Researcher: How does a small helical binder cover a greasy patch bordered by arginines? That is the problem at this site on a DUF4892 domain-containing protein from Marinobacterium.

The target is: MKQYLKTLALLLLVTPALQAAEFEIPLQLNPFPQSQLISSEQRQEPDYRLMLSGIMKINGRIRTDRDQRLQASLSRMTWQLPDGYDPQSGFSFLRAQLDDRGAQVMFECSGRQCGPSSIWANDVFGQSRLYGIDNTQSYVAMRLDQAHVALYAVRRGNGRVFLHMDVLENESQTISDPVAVLAQQGYVELQNWPESSDRTVASVLDMMRGMPGQELWLVVHWQGQDLELTLRQSQEAADRLLRQVVEKGGDVRQLKARGVGSLVPSVLGSRRQVAIVVMRRGSGR

The starting 64-residue minibinder is: MDDDEIDEEIERMLLEAYEEAAETGSLDDLREILREYPEEIRRNPRLRYLVLEIILDFLERRDR

Folding the sequences together gives this model.
């Protein structure tokens, strides 16, 4: 982890002027008029934490009631607004463009509801210029078909206004070949379950066709404190998906279904209440 | 110790926990590893795969 951050920062230092001059804002968004881009970065992010509630720091660690972990291509941008504008001017300007593109709000806060600006600046976005007056901050997390956006605005004590945007383009759902991931890693998490059973079933069928003669497992995680209840709930959900795949032509001899309940809820890379992976079982490494 | 060496040590501990779970029917060693190294396991697909195998094997033995 530390080596990747150092390597990424070094790459940004090699060509900062050329990258700044040729940098394109993702999603065809326009920056606030006359704002100054003060920082930009692009990198592959294997574990981005999208905050979906207000944040605090306890014992040196960020606490939030809800977040979503993403593997994505991250585009990260910070602007300073021209003098005479408030944070809401820049925030609303970008927000309106995202709304026009059909973005769905996942979480929104303002002022003290967001938690301390110092944590947003230093620990979430890694940009100390975003450390401003708590009462002036605004944050929104949004989802589009192929992306997530985190947008933040704040006024500093010296009166300067900054706007920050992370755009996370989800490559694993749209670019990655699930059959290749399954072959390489032995498992793949299905991103459309349970929200879209049709897309989930189609993905499972594609994986089964891509790995003929290999036994595949639907493994369902279900968050909860009662282990026996979560085992039953996850097993029922796994069995239901198995039936749906078989009804659409999947070979029942190739596919198994297992609920693992809450046995390992947080280590599987998702903090969602429920999640599913397709897994190829084996004894070797 | 670099990240590859840490990950190899965690893999060794997980393999021992796998054998312990098979022998005794207990996930106590696995739970301790998950408590101590949650970020290392989360960021390493091979370690996450091994955790899933341990749990699936445990559940299969329990159902017998």
């Amino acid at each position: 982890m530390k080596q990747y951050l150092k390597t990424l920062a070094l790459l940004l230092l090699v060509t900062p002027a050329l990258q700044a001059a040729e940098f394109e804002i993702p999603l065809q968004l326009n920056p606030f008029p006359q704002s100054q881009l003060i920082s930009s970065e692009q990198r592959q992010e294997p574990d981005y934490r999208l905050m979906l509630s207000g944040i605090m720091k306890i014992n040196g660690r960020i606490r939030t009631d809800r977040d979503q972990r993403l593997q994505a291509s991250l585009s990260r941008m910070t602007w300073q607004l021209p003098d005479g504008y408030d944070p809401q001017s820049g925030f609303s300007f970008l927000r309106a463009q995202l709304d026009d593109r059909g973005a769905q709000v996942m979480f929104e806060c303002s002022g003290r509801q967001c938690g301390p600006s110092s944590i947003w600046a230093n620990d979430v976005f890694g940009q100390s210029r975003l450390y401003g007056i708590d009462n002036t901050q605004s944050y929104v997390a949004m989802r589009l078909d192929q992306a997530h956006v985190a947008l933040y605005a704040v006024r500093r004590g010296n009166g300067r206004v900054f706007l920050h945007m992370d755009v996370l383009e989800n490559e694993s759902q749209t670019i990655s070949d699930p059959v290749a991931v399954l072959a390489q890693q032995g498992y793949v998490e299905l991103q459309n379950w349970p929200e879209s059973s049709d897309r989930t079933v189609a993905s499972v069928l594609d994986m089964m066709r891509g790995m003929p003669g290999q036994e595949l497992w639907l493994v369902v995680h279900w968050q909860g404190q009662d282990l026996e209840l979560t085992l039953r709930q996850s097993q029922e959900a796994a069995d239901r998906l198995l039936r749906q795949v078989v009804e659409k032509g999947g070979d029942v001899r190739q596919l198994k279904a297992r609920g693992v309940g809450s046995l390992v809820p947080s280590v599987l890379g998702s903090r969602r209440q429920v999640a599913i992976v397709v897994m190829r079982r084996g004894s070797g490494r | 110790m670099d990240d590859d060496e840490i990950d190899e040590e965690i893999e060794r501990m997980l393999l021992e926990a796998y054998e312990e779970a098979a022998e005794t029917g207990s996930l106590d060693d696995l739970r301790e590893i998950l408590r101590e190294y949650p970020e290392e396991i989360r960021r390493n697909p091979r370690l996450r795969y091994l955790v899933l195998e341990i749990i699936l094997d445990f559940l299969e033995r329990r159902d017998r």

Modeller: Its fourth helix lays nonpolar side chains across the patch, while acidic ones meet the arginines. All structures and binding outcomes here are computed predictions, not measurements. Each mutant is compared with the working design, the best so far, and only improvements carry forward.

Researcher: In the binder's helix 4, L56 lies against target V219, R258, M279 and R281, and E60 pairs with that R281. Is L56E/E60S predicted to bind worse?

Modeller: Yes, worse. E56 meets target W217 and forms a salt bridge with target R258, to which S60 hydrogen-bonds. These probably fail to replace the leucine's packing and the old ion pair, though either change could be responsible.

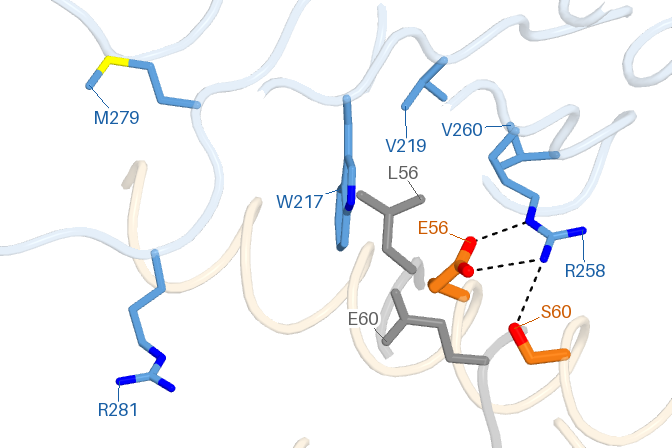
L56E/E60S near target W217, V219, R258 and R281, with old side chains gray, new ones orange and target residues blue. In every panel, a dashed line is a polar contact in that particular model; some don't hold up in repeat predictions, and the text doesn't count them.

Researcher: Binder loop residue L27 rests on target L263. Does L27P improve predicted binding?

Modeller: Yes, and it joins the working design. P27 keeps that contact, and binder R31 now reaches the same leucine. Proline's restricted backbone may steady the loop leading into helix 2.

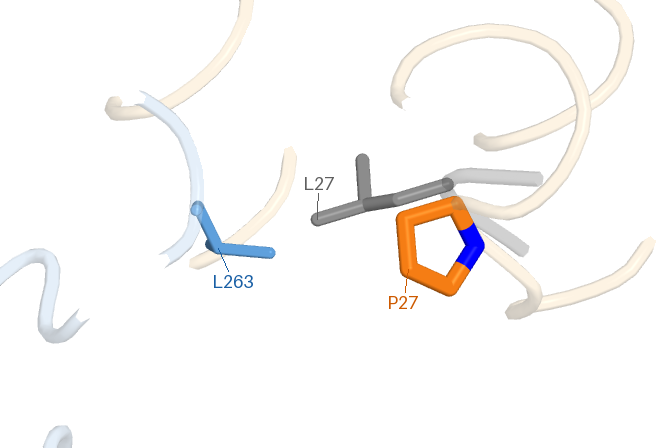
L27P beside target L263, with the old binder laid onto the new pose.

Researcher: L34 in helix 2 grazes target L263 and V267. Y49 in helix 4 contacts target G186, Y187 and M279 and hydrogen-bonds to nearby backbone. True or false: L34I/Y49D and the working design are predicted to bind about equally.

Modeller: False; the mutant is modelled to bind worse. I34 makes only glancing contacts, D49 just brushes target Q185, and binder L52 loses target Y187 and M279. Trading the ring for a short carboxylate is a plausible cause, but is not isolated.

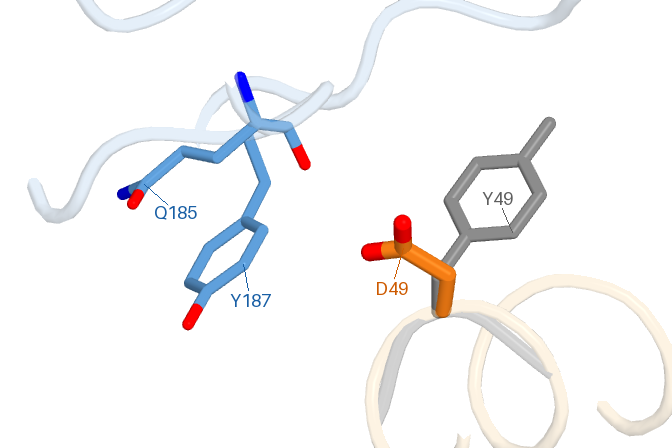
Y49D near target Q185 and Y187, with the old binder overlaid.

Researcher: E39 in helix 3 has no lasting target contact, while L56 sits against target V219, R258, M279 and R281. Should I expect E39N/L56D to leave binding intact or change it?

Modeller: Expect a change for the worse. The binder docks differently, with D56 touching target W217 and pairing with target K256 and R258; N39 stays unengaged. Again, salt bridges seem a poor substitute for nonpolar bulk at 56.

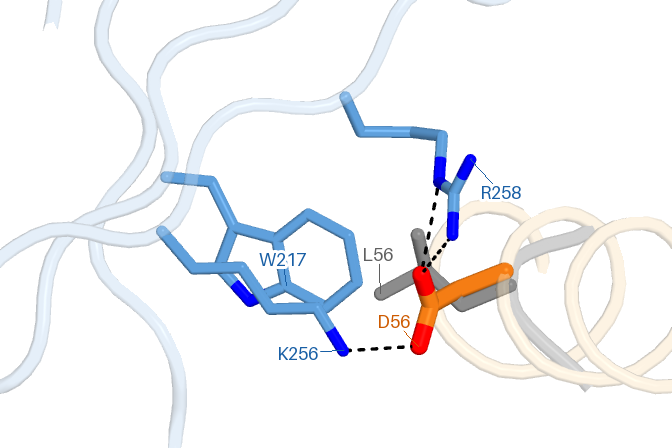
L56D near target W217, K256 and R258, with the old binder overlaid.

Researcher: I41 in helix 3 leans on target V267, and Y49 on target G186, Y187 and M279. Does I41A/Y49N lose or gain predicted affinity?

Modeller: It loses a great deal in the prediction. A41 still meets target V267 and N49 keeps only target Y187, while binder L52 leaves target M279. Shrinking both side chains probably thins the packing.

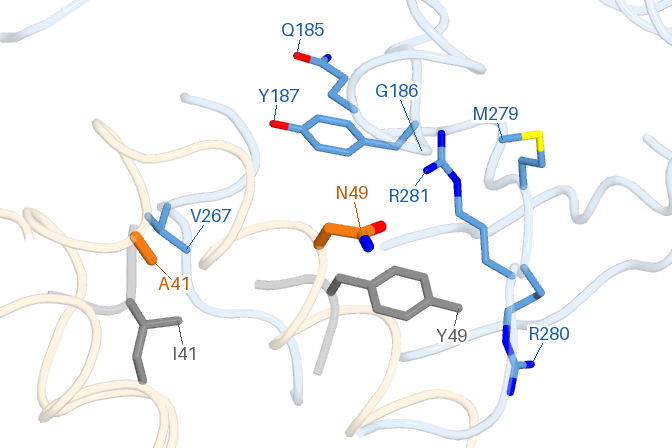
I41A/Y49N with target G186, Y187, V267 and M279.

Researcher: V51 in helix 4 touches target V264. Is V51D expected to bind worse?

Modeller: Yes, far worse. The binder adopts another pose, where D51 pairs with target R258. The likely reason is that a carboxylate is costly to strip of water and bury against valine.

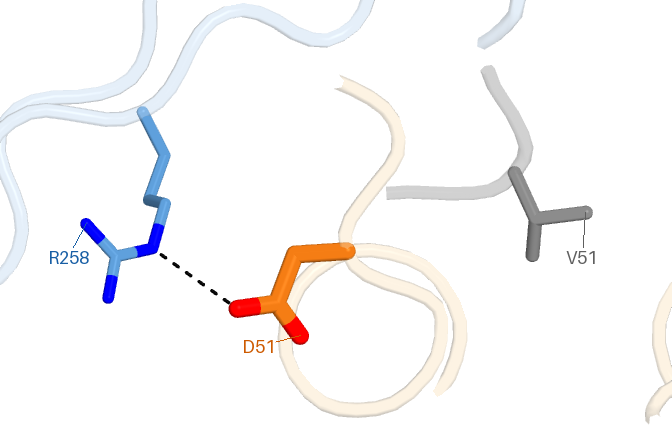
V51D with target R258, the old binder overlaid.

Researcher: P38 in helix 3 only skims target S266 and V267. Does P38Y make the binder stick better in the model?

Modeller: No, predicted binding stays roughly where it was. Y38 settles on target V267, but the pose shifts and binder Y49 loses target M279. The gains and losses may cancel.

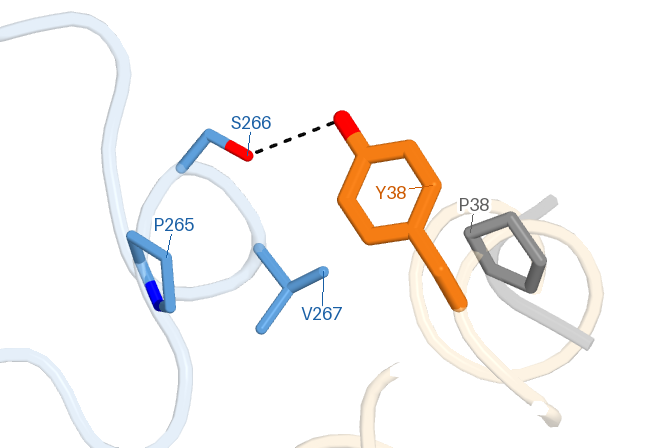
P38Y near target P265, S266 and V267, with the old binder overlaid.

Researcher: R42 in helix 3 touches target G269, near the like charge of target R271, and L56 still covers target V219 and its neighbours. I propose that R42D/L56Y leaves predicted binding about equal. True or false?

Modeller: True. In a shifted pose, D42 makes only faint contacts and Y56 lies against target W217 and R258. A large uncharged side chain seems tolerable at 56, although relieving repulsion at 42 could mask a cost.

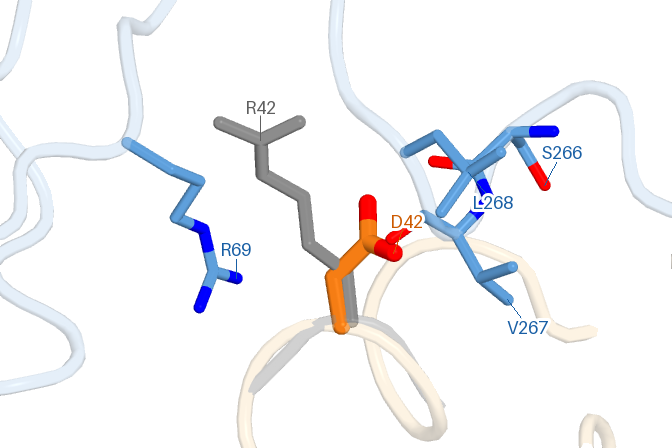
R42D near target R69, S266, V267 and L268, with the old binder overlaid.

Researcher: R31 in helix 2 rests on target L263, and Y49 both packs around target Y187 and bonds to target backbone. Should I expect R31Q/Y49F to preserve binding or alter it?

Modeller: Expect it to stay intact. Q31 hydrogen-bonds to the backbone of target L263. F49 keeps target G186 and Y187 without the backbone bonds, suggesting that the tyrosine hydroxyl is dispensable.

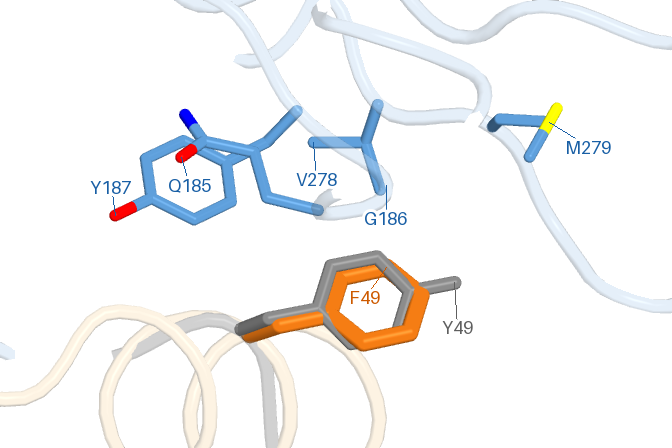
Y49F near target G186, Y187 and M279, with the old binder overlaid.

Researcher: E53 in helix 4 contacts target M279, pairs with target R281 and bonds to the backbone of target G282. Does E53K lose or gain modelled affinity?

Modeller: Neither. K53 merely brushes target R285. Since even charge reversal is tolerated, the original salt bridge probably contributes little overall.

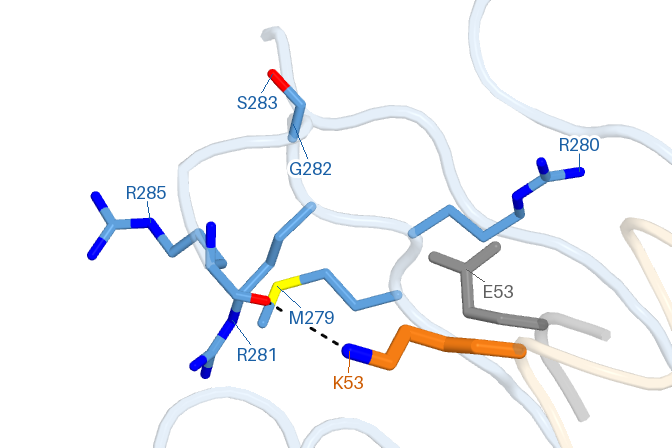
E53K near target M279, R281, G282 and R285.

Researcher: Is Y49L predicted to bind worse, given the tyrosine's contacts with target G186, Y187 and M279?

Modeller: No, about equally. The pose shifts, but L49 still covers target G186 and Y187. Filling that space appears to matter more than being aromatic.

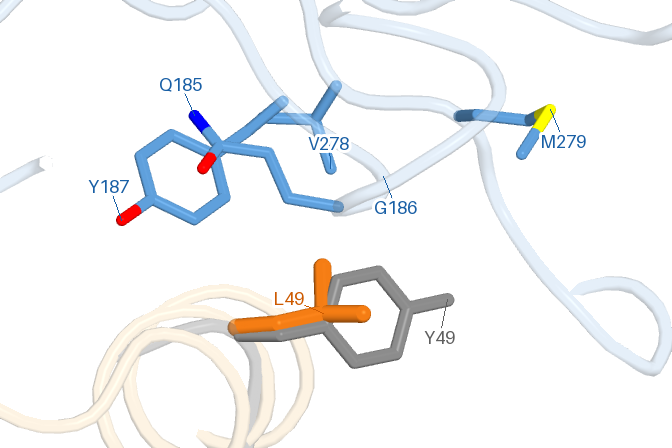
Y49L near target G186, Y187 and M279, with the old binder overlaid.

Researcher: L30 in helix 2 makes no consistent target contact, and L56 touches target V219, R258, M279 and R281. Does L30I/L56I strengthen predicted binding?

Modeller: Yes, and both changes enter the working design. The pose shifts, I56 keeps those partners and adds target W217, and binder E60 swaps target R281 for R258 while also reaching W217. Isoleucine's branching may fit this surface better, but I30, still off the interface, could help through the binder's own packing.

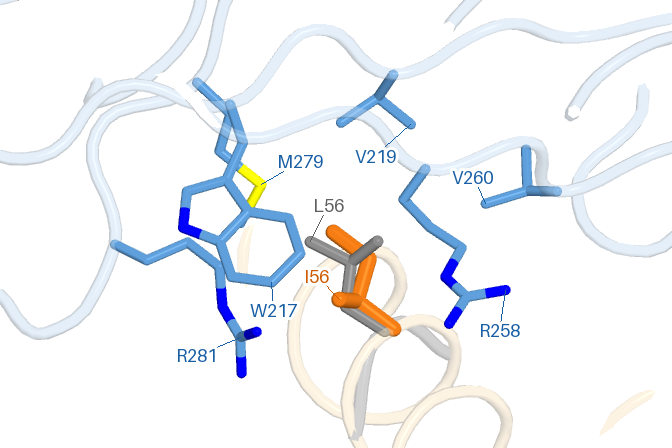
L56I among target W217, V219, R258, M279 and R281, with the old binder overlaid.

Researcher: R31 lies on target L263, and Y49 on target G186, Y187 and M279. True or false: R31I/Y49T roughly matches the working design in predicted binding.

Modeller: False; it is predicted to bind worse. I31 keeps its partner, but T49 only bonds to the backbone of target Q185. The pose shifts, and binder L52, E53 and I56 all lose target M279. Threonine may be too small, though I31 could contribute.

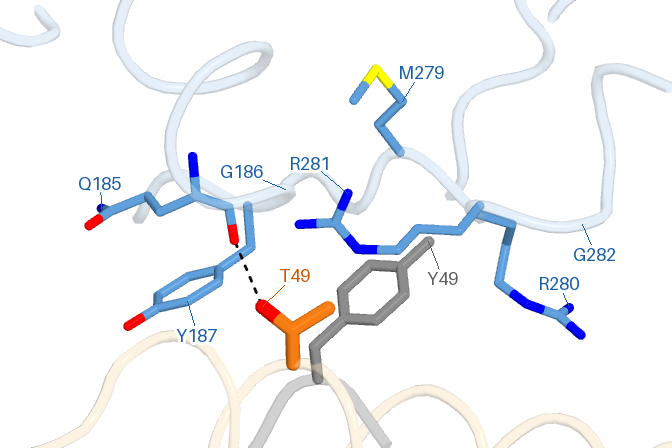
Y49T near target Q185, G186, Y187 and M279.

Researcher: P38 grazes target V267, and Y49 packs as before, bonding to the backbone of target R280. Should I expect P38V/Y49W to change binding?

Modeller: Expect little difference. With a shift in pose, V38 meets target S266 and W49 extends to target Q185, R281 and R285. Binder L52 loses target M279 and I56 loses target R258, perhaps offsetting the broader ring's contacts.

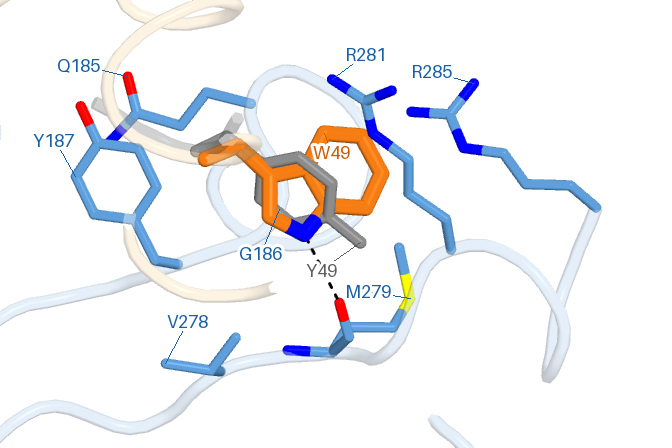
Y49W among target Q185, Y187, M279, R281 and R285.

Researcher: R42 now hydrogen-bonds to the backbone of target S266, and Y49 covers target G186, Y187 and M279. Does R42I/Y49H lose or gain computed affinity?

Modeller: Neither gain nor loss. The pose shifts and I42 rests on target V267. H49 keeps target G186 and Y187 and bonds to target backbone, so even a polar ring seems able to fill this place.

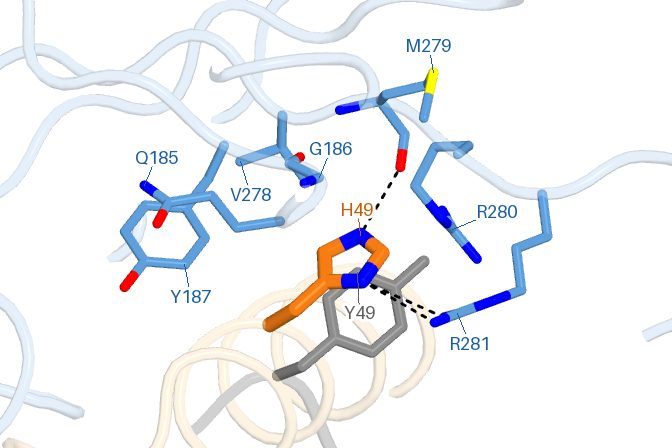
Y49H near target G186, Y187 and M279.

Researcher: R42 has that bond to target S266, while E53 touches target M279 and pairs with target R281. Is R42S/E53L predicted to bind worse?

Modeller: No, better, so the working design takes both. S42 keeps the backbone bond, L53 lies along target R280, and the shifted pose brings binder L34 onto target V264. Serine may supply the bond without a positive charge near target arginines, and leucine may suit an arginine's hydrocarbon stem. Their shares cannot be separated.

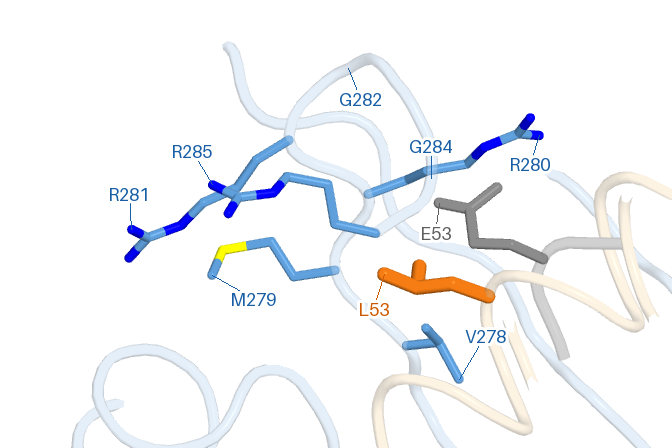
E53L near target M279, R280 and R281.

Researcher: D28 in helix 2 has no stable contact with the target. Does D28N improve modelled binding?

Modeller: No, it stays about level. N28 finds no steady partner either, which probably explains why removing the charge matters little.

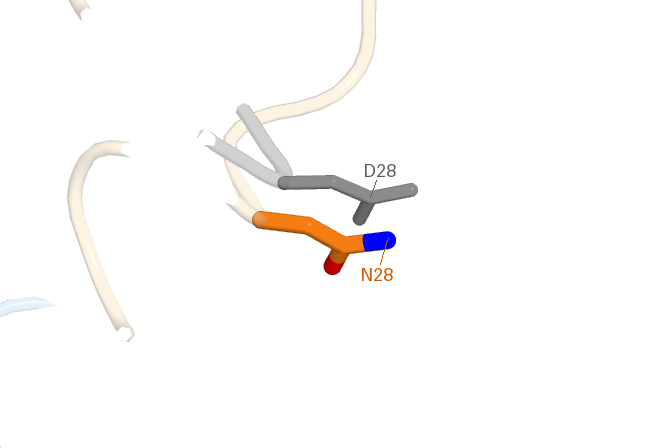
D28N, with no target residue close enough to be drawn.

Researcher: Which design is best overall?

Modeller: The one carrying L27P/L30I/R42S/E53L/L56I, which has a confidently modelled interface and is predicted to bind far better than the start.

Its sequence is: MDDDEIDEEIERMLLEAYEEAAETGSPDDIREILREYPEEISRNPRLRYLVLLIIIDFLERRDR

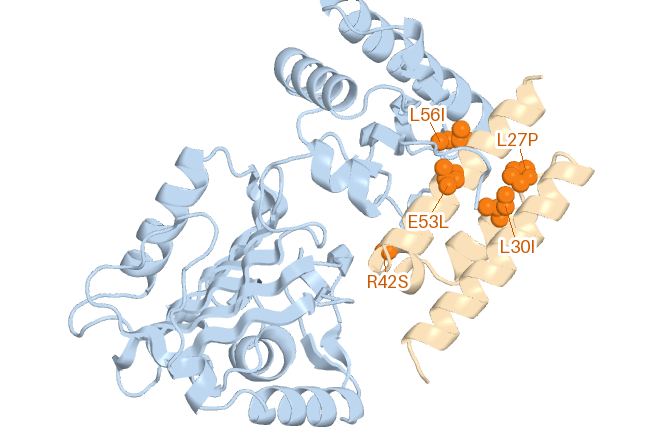
The final complex, with the target pale blue, the binder pale orange and side chains that differ from the start as orange spheres.

Researcher: What does this target want from a binder?

Modeller: The predictions favor a nonpolar face on helix 4. Binder V51, I55 and L59 cover the region around target V260, L263 and V264, and binder L52 meets target Y187, I276 and V278. Position 56 favors nonpolar bulk against target W217 and V219, with isoleucine in the best design. Position 49 needs enough size to cover target G186 and Y187: tyrosine, phenylalanine, leucine, tryptophan and histidine all appear to serve.

Around that core, the predictions favor proline at 27, and serine at 42 together with leucine at 53. Charges sit at the rim, where binder D57 pairs with target R280, binder E60 and D63 with target R258, and binder R62 with target E228.

The predictions argue against small polar residues at 49 and acids at 51 or 56. Those acids find salt bridges, yet every mutant carrying one is predicted to bind worse.